A loop cysteine, with a threonine on one side and an arginine on the other, lay at the heart of the site on the target, a DUF2703 domain-containing protein from a Chloroflexota bacterium. All structures and outcomes described here were computed, and none was measured in an experiment.

Target sequence: MRIQLLWYPDCPSHPQAREMLARTLKELGMDATVEEICVQDWDQAREHLFPGSPTFRIDGVDIDEDGAAAMGVALTCRTYDRPGSGFGPLPAKGQLAEAIRRAANL

Starting nanobody: EVQLVESGGGLVQPGGSLRLSCAASGSISNIVQMAWYRQAPGKGRELVAGIFKSGSIFYADSVKGRFTISRDNAKNTLYLQMNSLRPEDTAVYYCAFFIYDPVTGEAPYYWGQGTLVTVSS

Folding the sequences together gives this model.
Amino acid sequence: MRIQLLWYPDCPSHPQAREMLARTLKELGMDATVEEICVQDWDQAREHLFPGSPTFRIDGVDIDEDGAAAMGVALTCRTYDRPGSGFGPLPAKGQLAEAIRRAANL
Amino acid sequence: EVQLVESGGGLVQPGGSLRLSCAASGSISNIVQMAWYRQAPGKGRELVAGIFKSGSIFYADSVKGRFTISRDNAKNTLYLQMNSLRPEDTAVYYCAFFIYDPVTGEAPYYWGQGTLVTVSS
């Protein structure tokens, strides 16, 4: 499976997103190709259909498709709706793990 | 702790204008971004406009040319001037401050309680 982590430098959550992804893959016992993509301007945001930083895509599919649609193409910080925890800059850990499991047919 | 209080919402006719304000209380440093979100009935919370510490600004396509985001850094106050309002702009509007926390190295979001904007004839 191929995972893309897209980020924008003015949003400071990227290191924590990277660590969350690495920890989740290790806990699931999964190997994945991880590509980190730095989105620096509106041209790049449009090119990647970037819905804010950080964005996780697994085989080209955003882990929170409804949230991505609500953001649109936006060179800004991402907001994840995390049930029971409110809106924040990172997805719930279970959300990322479930998306990885689904892509691996687990 | 940072507390955000929105004001300026209300009932307005289509084509009308409103100015939203968001005042932050408490001692605030290290703001990364200030933004306006809105949530219409039965819909998710969507991004409207944002302004970064650097001064870079973005707008959702649905509001470009009608809405203007601005700030007063001395007062830690965020504004949204809304012109040419349409019924589809009806929503609860929230401000959000993305503030860097040097202890965790993360910039959590602080949210206001929201202010209702109703655009109806």

Numbering is sequential along each chain, not by an antibody scheme. That cysteine, target Cys77, initially met binder Gln33, Phe52 and Phe98, from the binding loops CDR1, CDR2 and CDR3 respectively. Every mutation was in the binder, and each variant was compared with the parent sequence, the best design up to that point.

## Phe52Met and Phe58Ser

Phe52Met and Phe58Ser, both in CDR2, were predicted to improve binding greatly. Met52 kept target Tyr8, Asp10, Thr76 and Cys77 but lost Cys11, while Ser58 stayed against target Trp42 and exchanged Thr76 for Ala74. Binder Gln33 gained a hydrogen bond to the target's Cys77 backbone. Shedding two rigid rings may have let the binder settle better, and both mutations were kept.

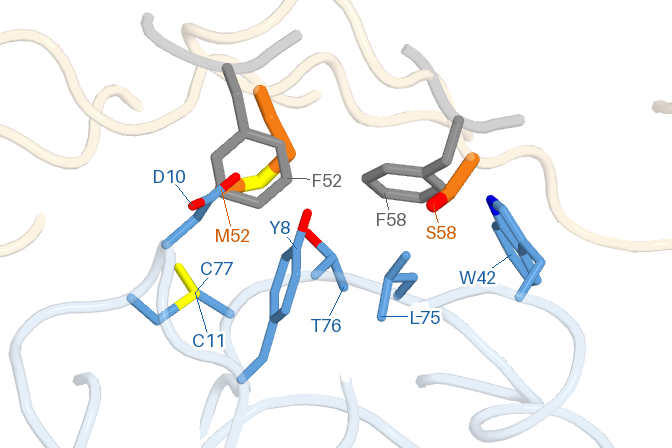
Phe52Met and Phe58Ser near target Tyr8, Trp42 and Cys77, with old side chains gray, new ones orange and target residues blue. Throughout, dashed lines are the polar contacts of just the one model drawn; some don't hold up in repeat predictions, and the text doesn't count them.

## Ile57Lys and Ser58Asp

With Ile57Lys and Ser58Asp, the design ranked far worse. Lys57 lost a marginal contact with target Trp42, whereas Asp58 still lay against Trp42 and Ala74. Placing a charge beside these nonpolar residues may have cost hydration without supplying a partner.

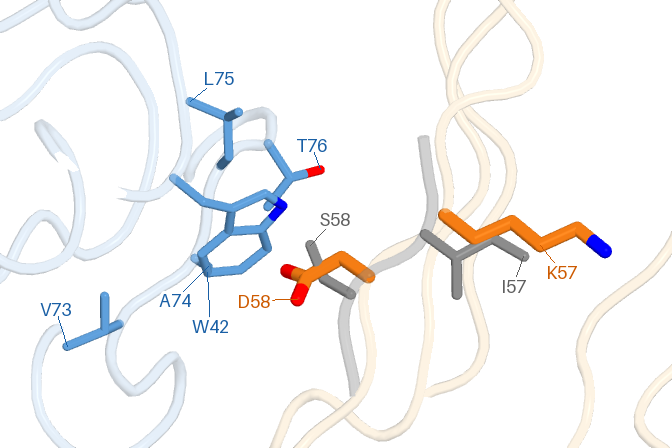
Ile57Lys and Ser58Asp with target Trp42 and Ala74.

## Ala107Ser and Tyr109Ser

The CDR3 pair Ala107Ser and Tyr109Ser was predicted to be strongly deleterious, and the binder could not be placed reliably. Tyr109 had covered target Thr79, Gly88 and Pro89 and hydrogen-bonded to the Arg78 backbone, a reach serine probably could not match. Ala107 had only grazed the target.

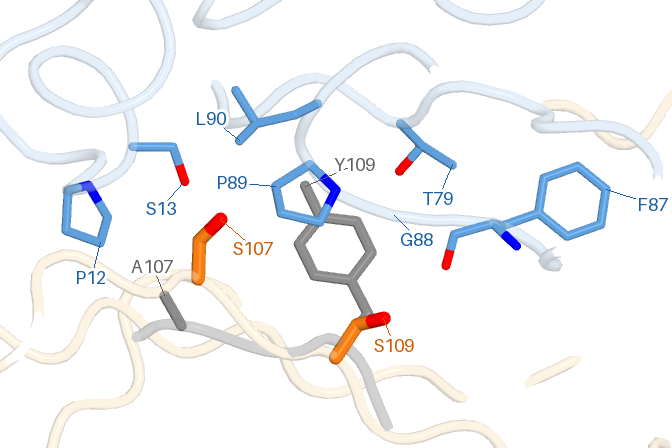
Ala107Ser and Tyr109Ser overlaid on the parent pose, near target Pro12, Thr79 and Pro89.

## Phe98Tyr and Tyr100Gln

The modelled interface improved with Phe98Tyr and Tyr100Gln. Tyr98 retained the ring's contacts with target Pro12, Cys77 and Pro89 and added a hydrogen bond to Ser13, while Gln100 still rested on target Pro12. The new bond may have helped, though neither mutation was tested alone. Both entered the parent sequence.

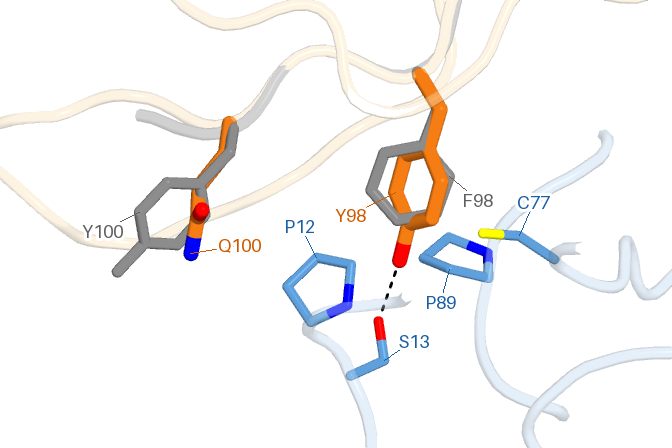
Phe98Tyr and Tyr100Gln beside target Pro12, Ser13 and Pro89.

## Ser54Pro and Tyr98Trp

Ser54Pro with Tyr98Trp ranked far worse and yielded no trustworthy complex. Tryptophan may have been too large for the space between target Pro12, Cys77 and Pro89, or proline may have distorted CDR2 near target Asp10.

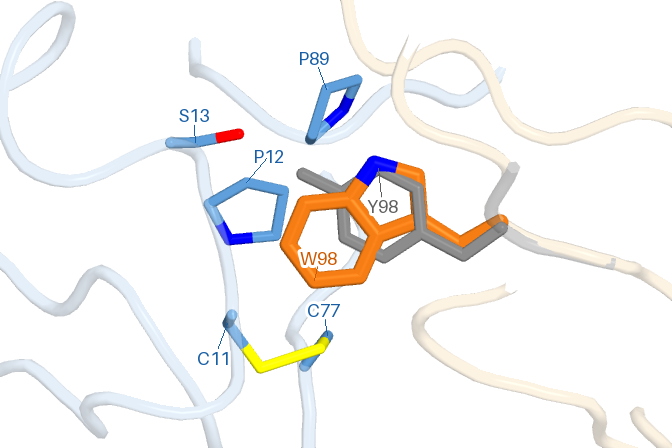
Tyr98Trp overlaid on the parent pose, among target Pro12, Cys77 and Pro89.

## Met52Asn and Gly105Thr

Met52Asn and Gly105Thr were predicted to impair binding severely. Asn52 replaced methionine's packing with hydrogen bonds to target Tyr8, Thr76 and the Leu75 backbone, and Thr105 bonded to target Gln16. Interface hydrogen bonds largely replace bonds to water, so these may not have repaid the lost packing.

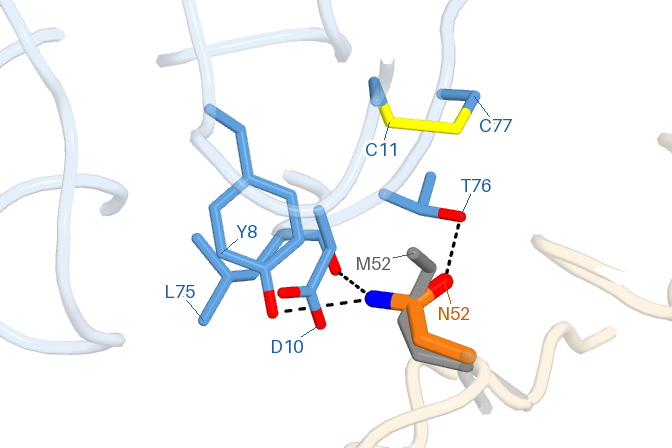
Met52Asn facing target Tyr8, Leu75 and Thr76.

## Gln33Ile and Gly105Leu

Under Gln33Ile and Gly105Leu, the modelled interface deteriorated sharply. Isoleucine could not reproduce glutamine's hydrogen bonds to target Thr76 and the Cys77 backbone, and hardly reached either residue. Binder position 105 remained marginal to target Gln16, making the lost amide the likelier cause.

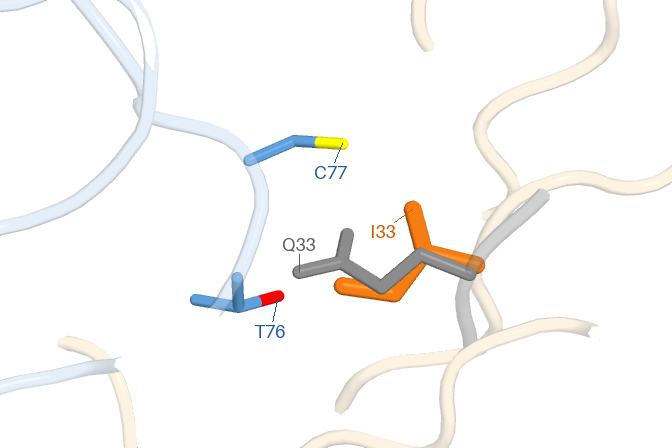
Gln33Ile next to target Thr76 and Cys77.

## Ser29Phe and Tyr109Trp

Ser29Phe with Tyr109Trp was predicted to be neutral, so the parent sequence stood. Binder position 29 made no lasting contact in either form. Trp109 preserved the packing on target Thr79, Gly88 and Pro89 and the Arg78 backbone bond, suggesting that another aromatic hydrogen-bond donor could serve here.

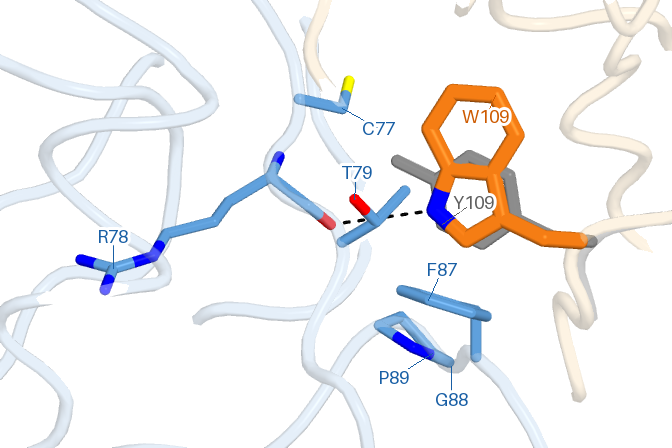
Tyr109Trp against target Arg78, Thr79 and Pro89.

## Ile57Val and Tyr109Arg

The variant carrying Ile57Val and Tyr109Arg ranked far worse, with no dependable binding geometry. Valine only trimmed a peripheral side chain, so the more plausible cause was exchanging the flat ring over target Gly88 and Pro89 for a flexible, charged chain.

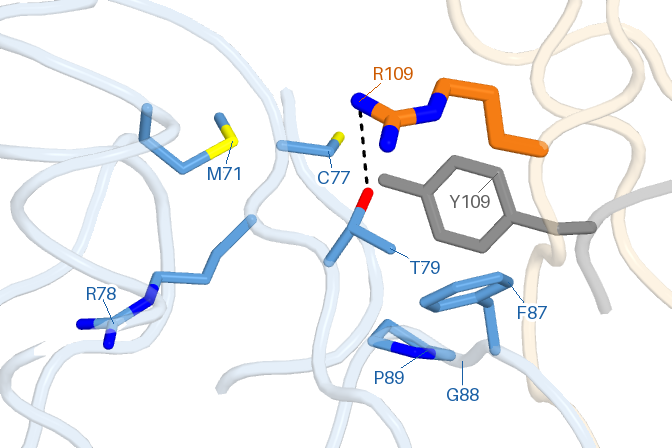
Tyr109Arg with target Thr79, Gly88 and Pro89.

## Val32Leu and Ile57Tyr

A large loss in predicted binding followed Val32Leu and Ile57Tyr. Leu32 still met target Pro12, and Tyr57 gained a backbone hydrogen bond to target Trp42. However, binder Gln33 lost its bond to target Thr76, as did binder Trp111 to the target's Phe87 backbone, hinting that added bulk had shifted the fit.

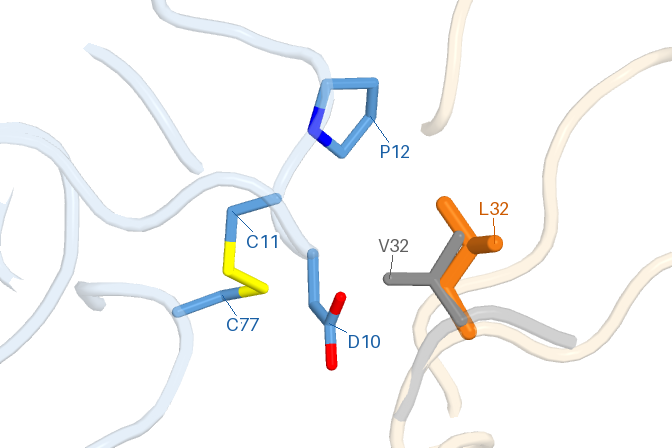
Val32Leu near target Pro12 and Cys77.

## Val32Pro and Ser54Phe

Val32Pro and Ser54Phe were predicted to be highly deleterious, leaving the binder's placement uncertain. Proline might have bent CDR1 where valine had touched target Pro12, and phenylalanine was perhaps a poor neighbour for the target's charged Asp10.

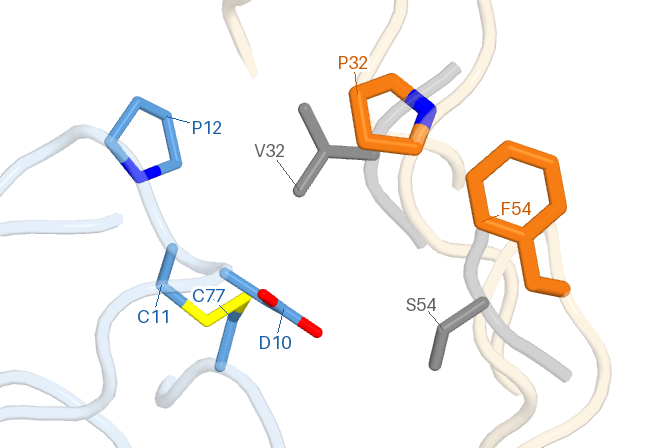
Val32Pro and Ser54Phe overlaid on the parent pose, near target Asp10 and Pro12.

## Ser56Val and Tyr98Leu

Ser56Val and Tyr98Leu were predicted to be beneficial. Val56 turned a glancing contact with target Leu75 into hydrophobic packing. Leu98 gave up the bond to target Ser13 but kept Pro12, Cys77 and Pro89, so neither ring nor hydroxyl appeared essential. Binder Ser54 also gained a hydrogen bond to target Asp10. Both mutations were carried forward.

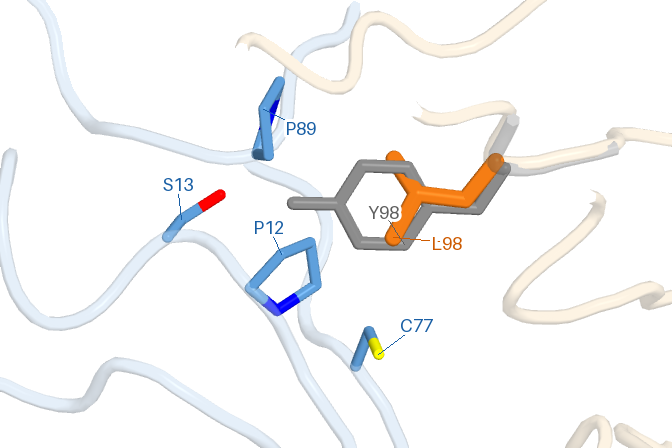
Tyr98Leu among target Pro12, Ser13, Cys77 and Pro89.

## Ser54Thr and Ser58Arg

Ser54Thr and Ser58Arg made the modelled interface much worse. Arg58 reached the backbone of target Met71 and Val73, but the hydrogen bonds from binder positions 54 and 33 to target Asp10 and Thr76 disappeared, as did Val56's packing. The long arginine may have gained contacts at its neighbours' expense.

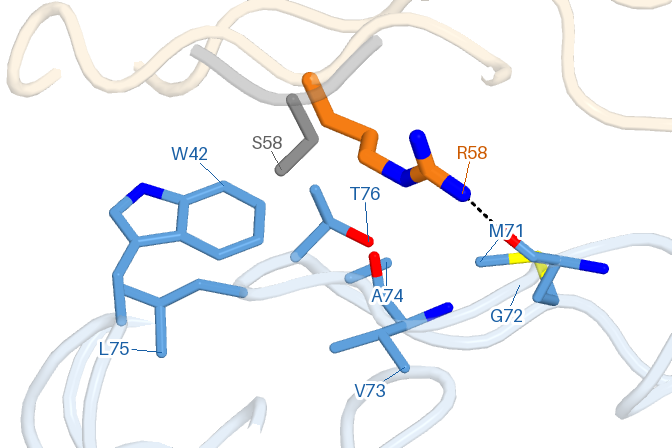
Ser58Arg alongside target Trp42, Met71 and Val73.

## Gln33Glu and Met52Tyr

Together, Gln33Glu and Met52Tyr were predicted to impair binding greatly. Glu33, lacking glutamine's amide donor, lost the bond to the target's Cys77 backbone. Tyr52 bonded to target Thr76 and Cys77, yet binder Val56 and Ser58 lost packing on target Leu75 and Ala74, possibly because the ring displaced CDR2.

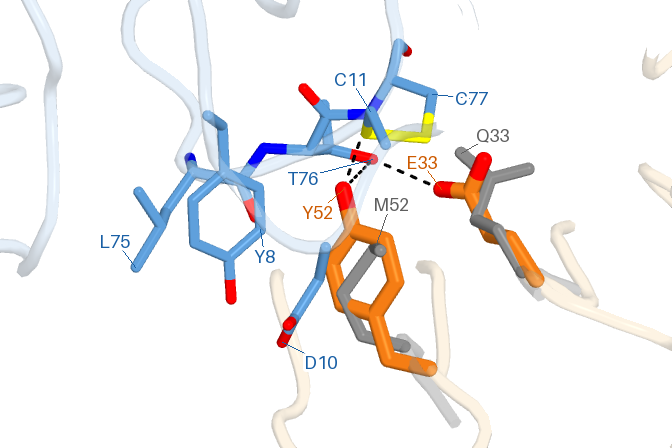
Gln33Glu and Met52Tyr around target Tyr8, Thr76 and Cys77.

## Ile57Ser and Leu98Phe

Combining Ile57Ser with Leu98Phe ranked worse. Phe98 touched the same target residues as leucine, and Ser57 added a backbone bond to target Trp42, while binder Ala107 lost its packing on target Pro12. These contacts did not clearly explain the decline.

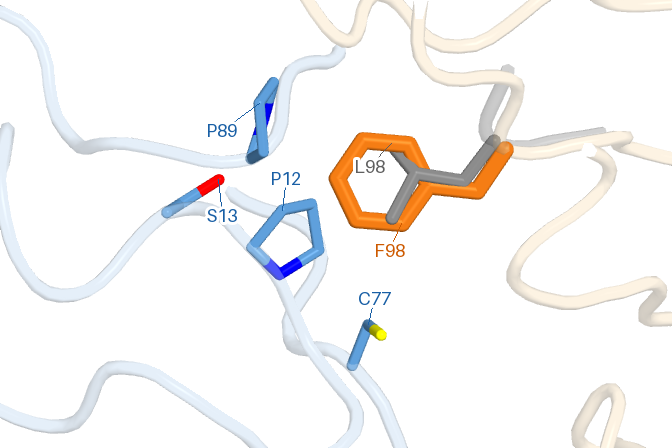
Leu98Phe beside target Pro12, Cys77 and Pro89.

## Val32Phe and Gly105Arg

Val32Phe and Gly105Arg left the ranking essentially unchanged and were not kept. Phe32 rested on target Pro12 as valine had, and Arg105 made a backbone bond to target Gln16. Size at binder position 32 therefore seemed an insufficient explanation for the earlier leucine variant's decline.

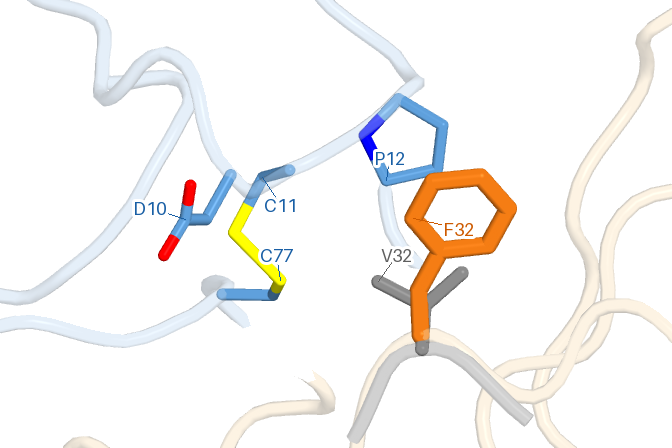
Val32Phe near target Asp10 and Pro12.

## Ile57Gln and Gln100Tyr

Ile57Gln with Gln100Tyr was predicted to be neutral, and the parent sequence remained. Gln57 gained a backbone bond to target Trp42, binder Ser54 lost its bond to target Asp10, and position 100 only brushed target Pro12 either way.

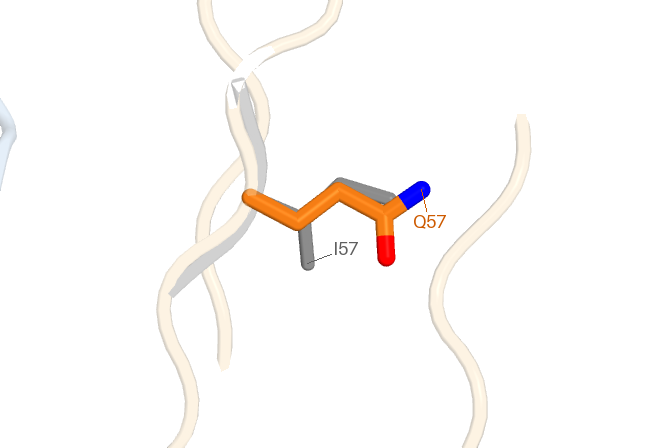
Ile57Gln, with no target residue close enough to draw.

## What the predictions favored

The best design carried Phe52Met, Ser56Val, Phe58Ser, Phe98Leu and Tyr100Gln. It ranked far better than the starting nanobody, and its interface was modelled with confidence.

Final sequence: EVQLVESGGGLVQPGGSLRLSCAASGSISNIVQMAWYRQAPGKGRELVAGIMKSGVISYADSVKGRFTISRDNAKNTLYLQMNSLRPEDTAVYYCAFLIQDPVTGEAPYYWGQGTLVTVSS

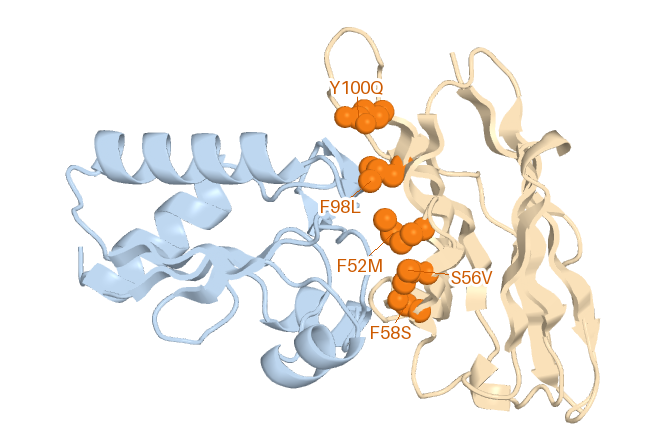
The final complex, with the target pale blue, the binder pale orange and the mutated side chains as orange spheres.

Because mutations came in pairs, preferences at single positions remained inferences. At the centre, the predictions favored binder Gln33 to hydrogen-bond with target Thr76 and Cys77, flexible, nonpolar Met52 to pack beside it, and Leu98 to fill the space by target Pro12 and Pro89. At binder position 109 they favored tyrosine or tryptophan, spread over target Thr79, Gly88 and Pro89.

Elsewhere in CDR2 they favored compact side chains: serine at 54 for target Asp10, valine at 56 for target Leu75, and serine at 58 for target Trp42 and Ala74. The binder's framework residues Tyr37, Arg45, Leu47 and Trp111, never varied, extended the interface over target Met71, Thr79 and Phe87.

The predictions disfavored variants with a charge at 58, no ring at 109, a replacement for Gln33, or proline at 32 or 54. Above all, they argued against gaining new hydrogen bonds at the cost of established packing and central bonds.